Researcher: How does a binder grip a surface that mixes charged arginines with small side chains and an exposed tryptophan? That is the problem at this site on an HTH marR-type domain-containing protein from Actinomycetota.

The target is: MTSDPRPAAEAAAQLMTAMTRLRARLRTESAPDDRQWAWSQLTTLSRIVKEGPATASELAQAEHVRRQSMAETLVALRTAGLVSTTKDPSDGRKTLIHATSEGRALIETIPAARVAWLGGAIEAQLRADECETLLKAAAIMNRIADIDI

The starting 94-residue minibinder is: SKKMTKAERADEFDKGMKVLNRAEDKMDAQAKKVAKGEKVISWEALFKLLVKKVKAAGLSPENTAFGIQQTPKLIEFYQEDAKRLKKKLEAAAQ

Modelled complex:
Amino acid sequence: MTSDPRPAAEAAAQLMTAMTRLRARLRTESAPDDRQWAWSQLTTLSRIVKEGPATASELAQAEHVRRQSMAETLVALRTAGLVSTTKDPSDGRKTLIHATSEGRALIETIPAARVAWLGGAIEAQLRADECETLLKAAAIMNRIADIDI
Amino acid sequence: SKKMTKAERADEFDKGMKVLNRAEDKMDAQAKKVAKGEKVISWEALFKLLVKKVKAAGLSPENTAFGIQQTPKLIEFYQEDAKRLKKKLEAAAQ
Repeated sequence: MTSDPRPAAEAAAQLMTAMTRLRARLRTESAPDDRQWAWSQLTTLSRIVKEGPATASELAQAEHVRRQSMAETLVALRTAGLVSTTKDPSDGRKTLIHATSEGRALIETIPAARVAWLGGAIEAQLRADECETLLKAAAIMNRIADIDI
Repeated sequence: SKKMTKAERADEFDKGMKVLNRAEDKMDAQAKKVAKGEKVISWEALFKLLVKKVKAAGLSPENTAFGIQQTPKLIEFYQEDAKRLKKKLEAAAQ
């Protein structure tokens, strides 16, 4: 028997595993300028870009990390020119972390770079029928994302 | 049994993803050191350490189980990533 029905839980587990592995591969193969950013660096920068300036303490809480770990992440981002700091006008002892124009550009560029790498991998490795199957799977995944349960 | 709201499920998922992101960052750092020939703990020791961190992260039972399930698959991925990176470094040196 070449195909067996799979229970919904098994399909969910297999899909999540595939997504996890592909996500990791996209990070390692699609980094701009051959620089591979840590997830902690990317999620922190993305938060600053999307939600605006924040203190290191606020970022540490939002990212569920210790303050020292966030400090290390912020040093790396600042050294790379992706964030900058200002003093909070209401409290000069507070330091606000801002995304620079370079930091915004990085976050905006990553999706296109990932699509480009993925398209090249699909073209190189998949038959036409496999590519068509993948398009159908993507449509199903989008329908799942829209389910209201 | 209490059901989580949609917002609460999204927050729990985000927390779980951040726990896995930190684990991946450690695996990536080790892969880079391995590719450069630097001394590191064994991949088995790293795996055991990261599973312990996932268990201690305060996630729901479902997300803890998922994180534990994904950790060995990510370890295997980063072991292969170290081999790919080592080949790139060797090629660039020639």

Modeller: Its first and third helices face the target. All structures and outcomes here are a model's predictions, plausible but untested by experiment. Each step edits the best design so far, the template. Edited residues are the binder's, and the partners they touch are the target's.

Researcher: Take serine in place of Arg9 and glutamine in place of both Asn21 and Glu24, all on helix 1. Arg9 hydrogen-bonds to the Ile149 backbone and Asn21 to Arg23, while Glu24 salt-bridges Arg23 and Arg27. Asn21 and Glu24 also touch Trp39. Is the complex stronger or weaker?

Modeller: Weaker, by prediction, so the start remains the template. No reliable bound arrangement emerges. Losing the charge beside two arginines may contribute.

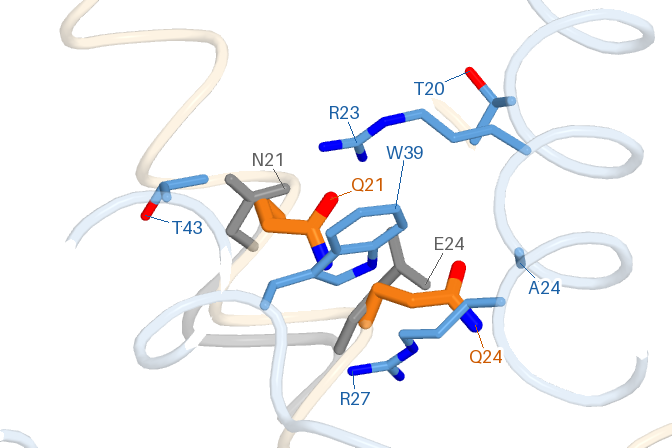
Glutamine in place of Asn21 and Glu24, overlaid on the template's pose, with old side chains gray, new ones orange, and target Arg23, Arg27 and Trp39 blue. Only one of the repeated predictions is pictured each time, with dashes for its possible hydrogen bonds; the text counts only contacts that most of the models share.

Researcher: How do leucine in place of Lys15, serine in place of Arg22 and phenylalanine in place of Asp25 alter the interaction? Lys15 rests against His64, Arg22 hydrogen-bonds to the Glu63 and His64 backbone, and Asp25 bonds to Arg27, Trp39 and Ser40.

Modeller: The modelled interaction is greatly diminished, with no trustworthy placement. Phenylalanine cannot make aspartate's hydrogen bonds, and serine probably lacks arginine's reach.

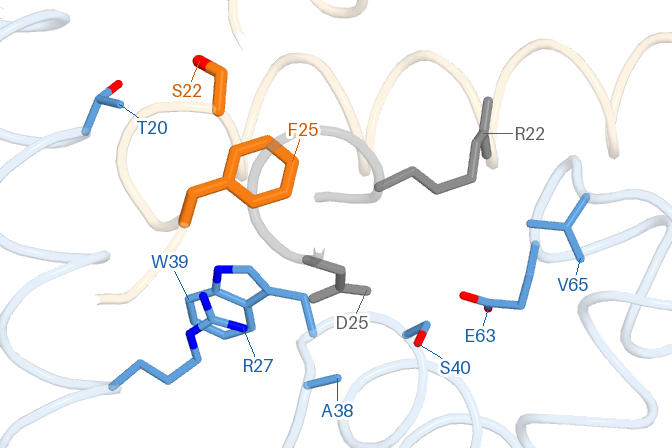
Phenylalanine in place of Asp25 and serine in place of Arg22, overlaid near target Trp39, Ser40 and Glu63.

Researcher: Consider serine in place of Arg9, glutamate in place of Asp11 and serine in place of Asp14. Arg9 reaches Ile149, Asp11 has no steady partner, and Asp14 grazes Arg47 and His64. Does this variant bind less well?

Modeller: No, it is predicted to bind better and becomes the template. The new residues make little contact, but binder Asp28 and Lys32 gain target Arg35, and binder Asn21 gains Arg27. Other contacts are lost, leaving the cause unclear.

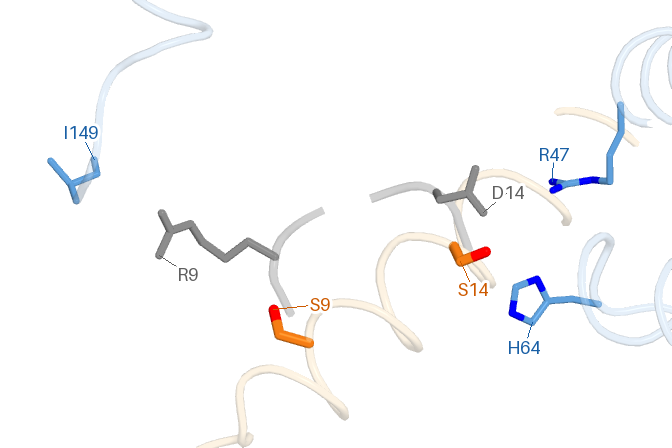
Serine in place of Arg9 and Asp14, with target Arg47, His64 and Ile149.

Researcher: What is expected from glutamate in place of Asp25 and, on helix 3, tyrosine in place of Phe66? Asp25 hydrogen-bonds to Ser40 and the Trp39 backbone, and Phe66 lies against Met16.

Modeller: Binding is likely much impaired, and the docking is uncertain. Either the longer acid or the added hydroxyl could spoil a close fit.

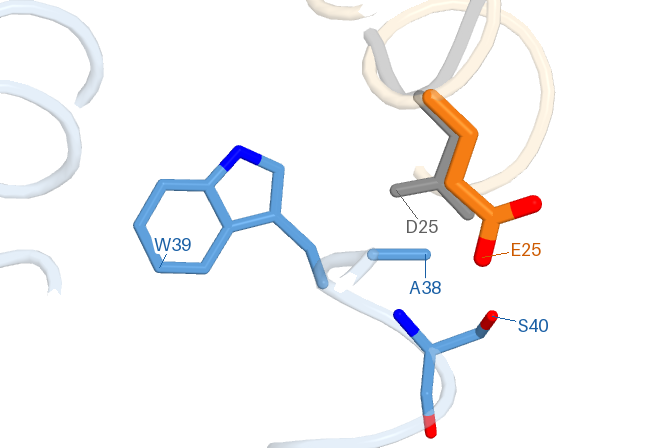
Glutamate in place of Asp25, overlaid near target Ala38, Trp39 and Ser40.

Researcher: Do alanine in place of Glu24 and lysine in place of Arg84 strengthen or weaken the complex? Glu24 pairs with Arg23 and Arg27, while Arg84, on helix 3, meets the like-charged Arg25.

Modeller: They weaken it sharply in the prediction, leaving no dependable geometry. Lysine keeps its position's charge, so the missing acid is the likelier cause.

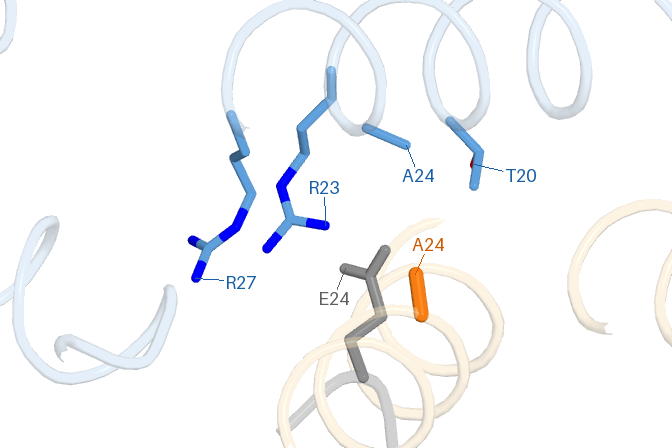
Alanine in place of Glu24, with target Arg23 and Arg27.

Researcher: What do tyrosine in place of both Ser14 and Lys18, and asparagine in place of Glu24, do to the interaction? Ser14 brushes His64, Lys18 salt-bridges Glu63, and Glu24 holds its arginines.

Modeller: The computed interaction is diminished. The binder shifts, setting Tyr14 against His64, Tyr18 against Val65 and Asn24 against Arg23. Binder Asp28 takes over the arginines but releases Arg35, apparently a poor exchange.

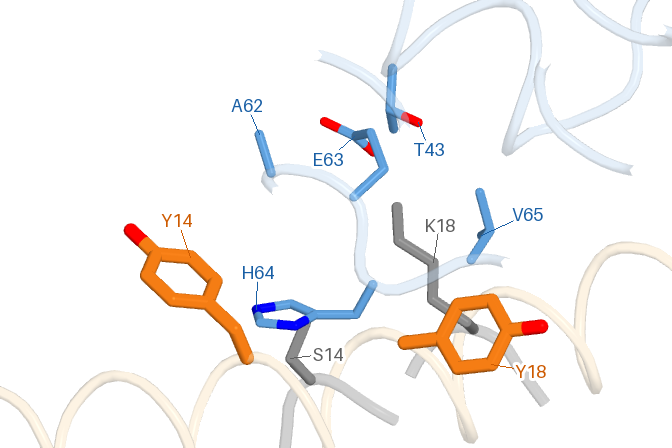
Tyrosine in place of Ser14 and Lys18, with target Glu63, His64 and Val65.

Researcher: With alanine in place of Lys18, the partner of Glu63, and asparagine in place of Glu24, the partner of Arg23 and Arg27, is binding poorer?

Modeller: Yes, it is predicted to be far poorer, without a settled position. Removing salt bridges at both patches may be too costly.

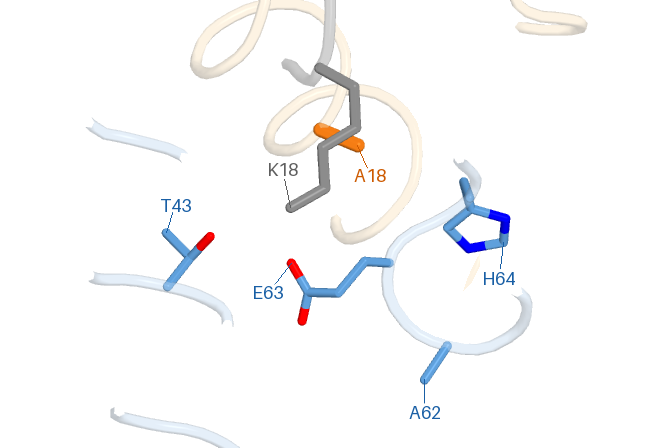
Alanine in place of Lys18, with target Glu63 and His64.

Researcher: On helix 3, Phe77 covers Ala24, Arg25 and Thr28, while Asp81 touches Thr28 and pairs with Arg35. What is the outlook for glutamine in place of Phe77 and asparagine in place of Asp81?

Modeller: Likely much worse than the template. The new contacts cannot be trusted, but amides presumably replace neither the ring's packing nor the acid's charge.

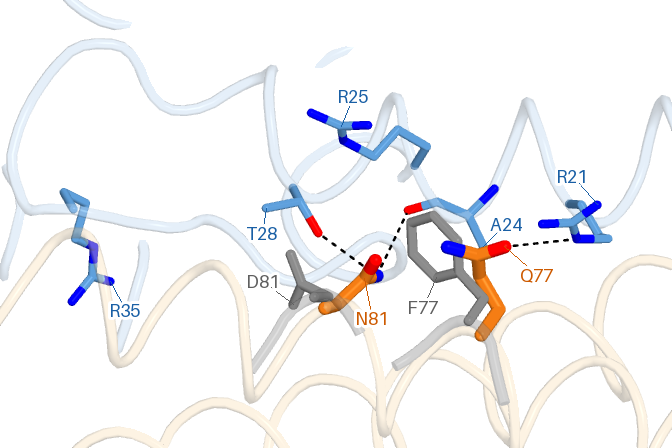
Glutamine in place of Phe77 and asparagine in place of Asp81, with target Ala24, Thr28 and Arg35.

Researcher: Is the complex stronger or weaker with tryptophan in place of Phe77 and serine in place of Tyr78? Both old rings touch Ala24.

Modeller: Much weaker, as modelled, with no convincing fit. Tryptophan may be too bulky, or serine may leave a gap.

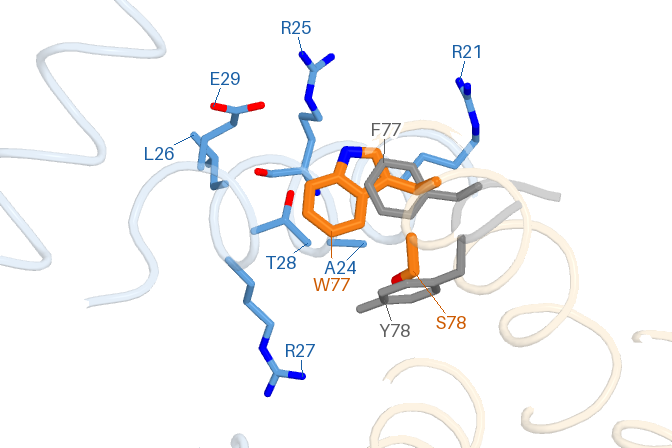
Tryptophan in place of Phe77 and serine in place of Tyr78, overlaid near target Ala24, Arg25 and Thr28.

Researcher: How do arginine in place of Lys18 and alanine in place of Asp81 change things? The old residues salt-bridge Glu63 and Arg35, respectively.

Modeller: The predicted interaction is greatly diminished. The binder sits differently, and neither new residue keeps a steady partner. Those bridges may help orient it.

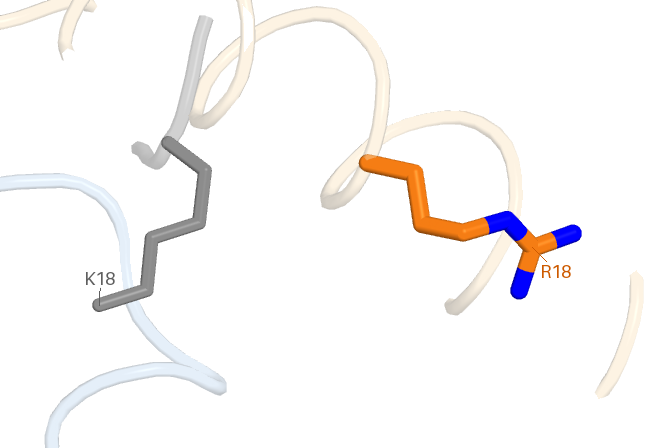
Arginine in place of Lys18, with the old binder laid onto the variant's pose.

Researcher: Take alanine in place of Lys18 and aspartate in place of Asn21. Lys18 touches Glu63 and His64, and Asn21 hydrogen-bonds to Arg23 and Arg27. Does this bind less well?

Modeller: No, better binding is predicted, and this becomes the template. Ala18 touches His64, while Asp21 salt-bridges both arginines. That charge pairing probably outweighs the lost Glu63 bridge.

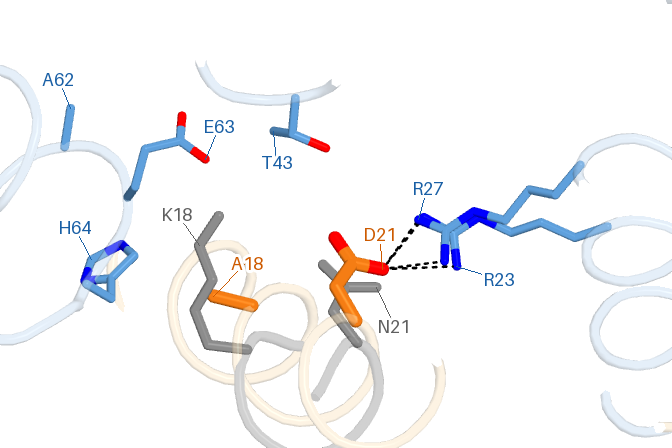
Alanine in place of Lys18 and aspartate in place of Asn21, with target Arg23, Arg27 and His64.

Researcher: What should we expect from isoleucine in place of both Thr64 and Thr71, with glutamate in place of Asp81? These helix 3 threonines lack steady target contacts, and Asp81 pairs with Arg35.

Modeller: Binding is likely much impaired. Glu81 touches Thr28 instead, and binder Asp28 and Lys32 also lose their bonds to Arg35. The longer acid may disrupt that cluster, though the isoleucines could act indirectly.

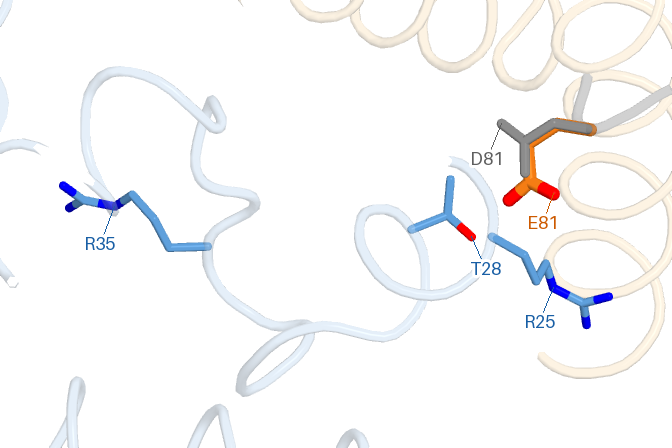
Glutamate in place of Asp81, with target Arg25, Thr28 and Arg35.

Researcher: Do methionine in place of Glu24 and tyrosine in place of Gln70 strengthen or weaken the complex? Glu24 now pairs with Arg27, and Gln70, on helix 3, hydrogen-bonds to Thr20.

Modeller: They greatly weaken the modelled complex. Met24 lies against Ala24 and Arg27, and Tyr70 against Met16 and Thr17. Packing seems a poor substitute for those polar bonds.

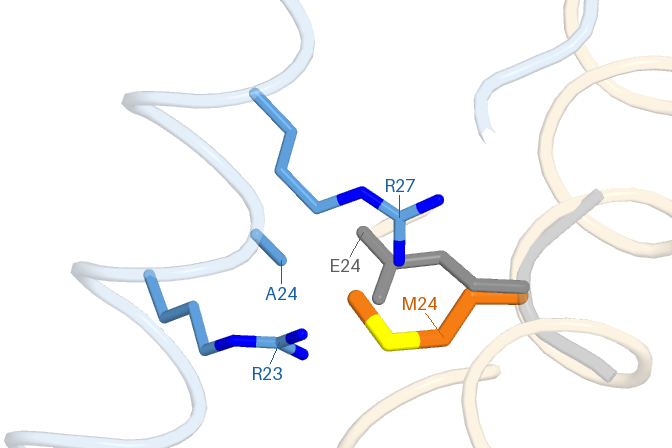
Methionine in place of Glu24, with target Arg23, Ala24 and Arg27.

Researcher: How do threonine in place of Lys73 and tyrosine in place of Phe77 affect the interaction? Lys73 hydrogen-bonds to Thr17, and Phe77, a helical turn along, covers Ala24, Arg25 and Thr28.

Modeller: They leave the predicted interaction about the same, so the template stays. Thr73 touches Thr20 and Arg21, while Tyr77 keeps the ring's contacts and hydrogen-bonds to Thr28. Gains and losses may cancel.

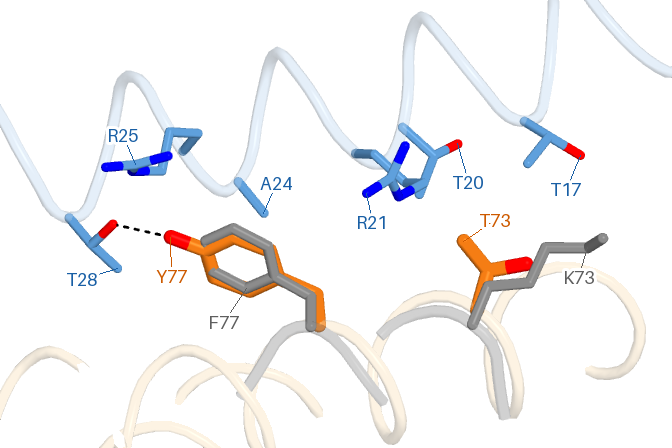
Threonine in place of Lys73 and tyrosine in place of Phe77, with target Thr17, Arg21 and Thr28.

Researcher: Consider tyrosine in place of both Glu24 and Lys32, with asparagine in place of Lys73. The old residues bond to Arg27, the Arg35 backbone and Thr17, respectively. Is binding poorer?

Modeller: Yes, far poorer by prediction. The binder shifts, with Tyr24 on Thr20, Tyr32 on Arg35 and Gln36, and Asn73 lacking a steady partner. Binder Asp21 also loses its Arg23 bridge, suggesting that disrupted charge pairing contributes.

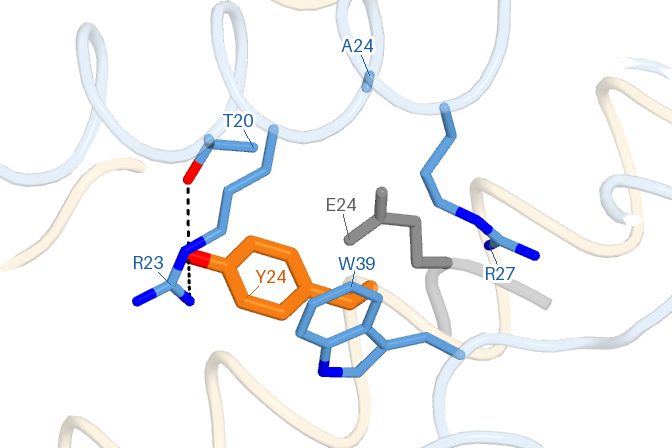
Tyrosine in place of Glu24, with target Thr20, Arg23 and Arg27.

Researcher: What is expected from lysine in place of Ala18 and valine in place of Lys73? Ala18 touches His64, and Lys73 hydrogen-bonds to Thr17.

Modeller: Binding is likely improved, and both edits enter the template. Lys18 regains the Glu63 bridge, despite target Arg47 nearby, and Val73 nestles against Thr17 and Arg21. The restored bridge and an uncharged side chain beside an arginine could both help.

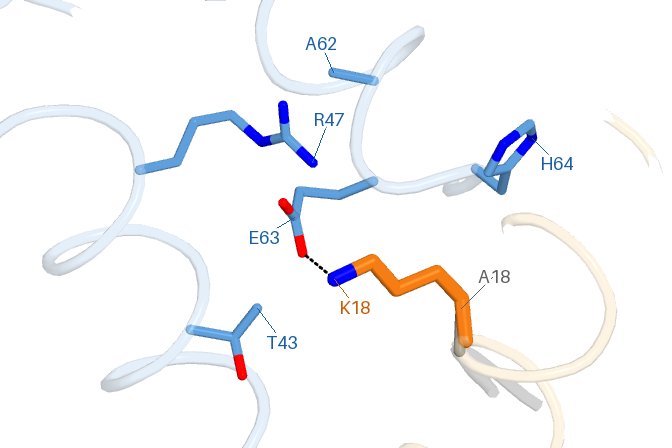
Lysine in place of Ala18, with target Arg47, Glu63 and His64.

Researcher: Do arginine in place of Ser14, tyrosine in place of Val73 and histidine in place of Leu74 strengthen or weaken the complex? Ser14 skims Ala62 and His64, Val73 meets Thr17 and Arg21, and Leu74 touches Thr20.

Modeller: They are predicted to weaken it greatly, and the binder's placement is unreliable. The rings may crowd the target helix, or the arginine may repel target Arg47.

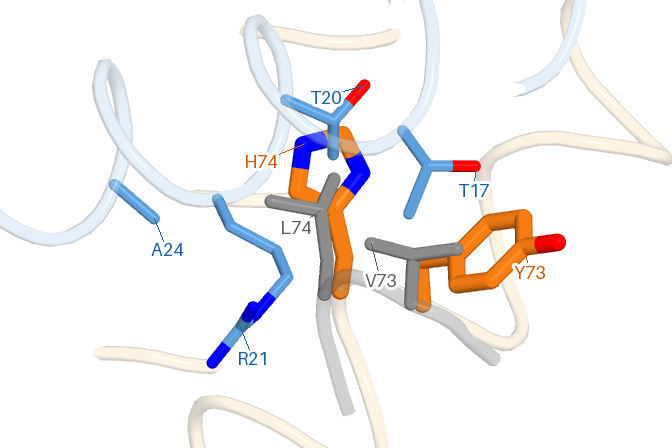
Tyrosine in place of Val73 and histidine in place of Leu74, with target Thr17, Thr20 and Arg21.

Researcher: Which design comes out best overall?

Modeller: The one carrying Ser9, Glu11, Ser14, Asp21 and Val73, with Lys18 restored. It is predicted to bind far better than the start.

Its sequence is: SKKMTKAESAEEFSKGMKVLDRAEDKMDAQAKKVAKGEKVISWEALFKLLVKKVKAAGLSPENTAFGIQQTPVLIEFYQEDAKRLKKKLEAAAQ

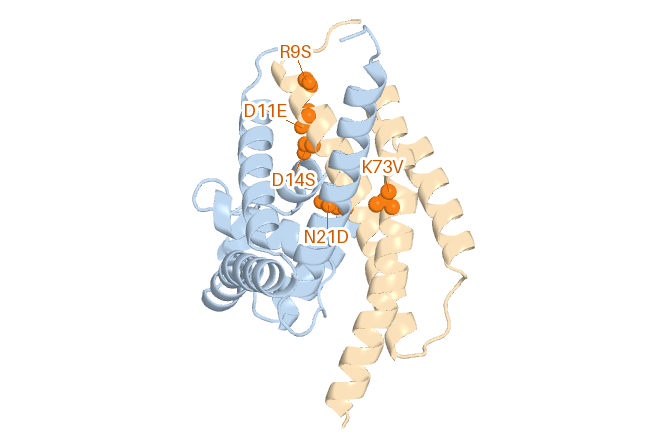
The whole final complex, with the target pale blue, the binder pale orange and side chains that differ from the start as orange spheres.

Researcher: What does this target want from a binder?

Modeller: On helix 1, the predictions favor acids at 21 and 24 facing target Arg23 and Arg27, and a short aspartate at 25 for Trp39 and Ser40. Binder Lys18 and Arg22 engage the Glu63 region, while binder Asp28, Lys32 and Asp81 surround target Arg35. On helix 3, they favor Phe66 against Met16, Gln70 and Leu74 against Thr20, a compact uncharged residue at 73, and phenylalanine or perhaps tyrosine at 77.

They disfavor removing the charge of binder Glu24, lengthening Asp25 or Asp81, stripping the rings from 77 or 78, and putting rings at 73 and 74. Because every step combines edits, each single-position preference remains an inference.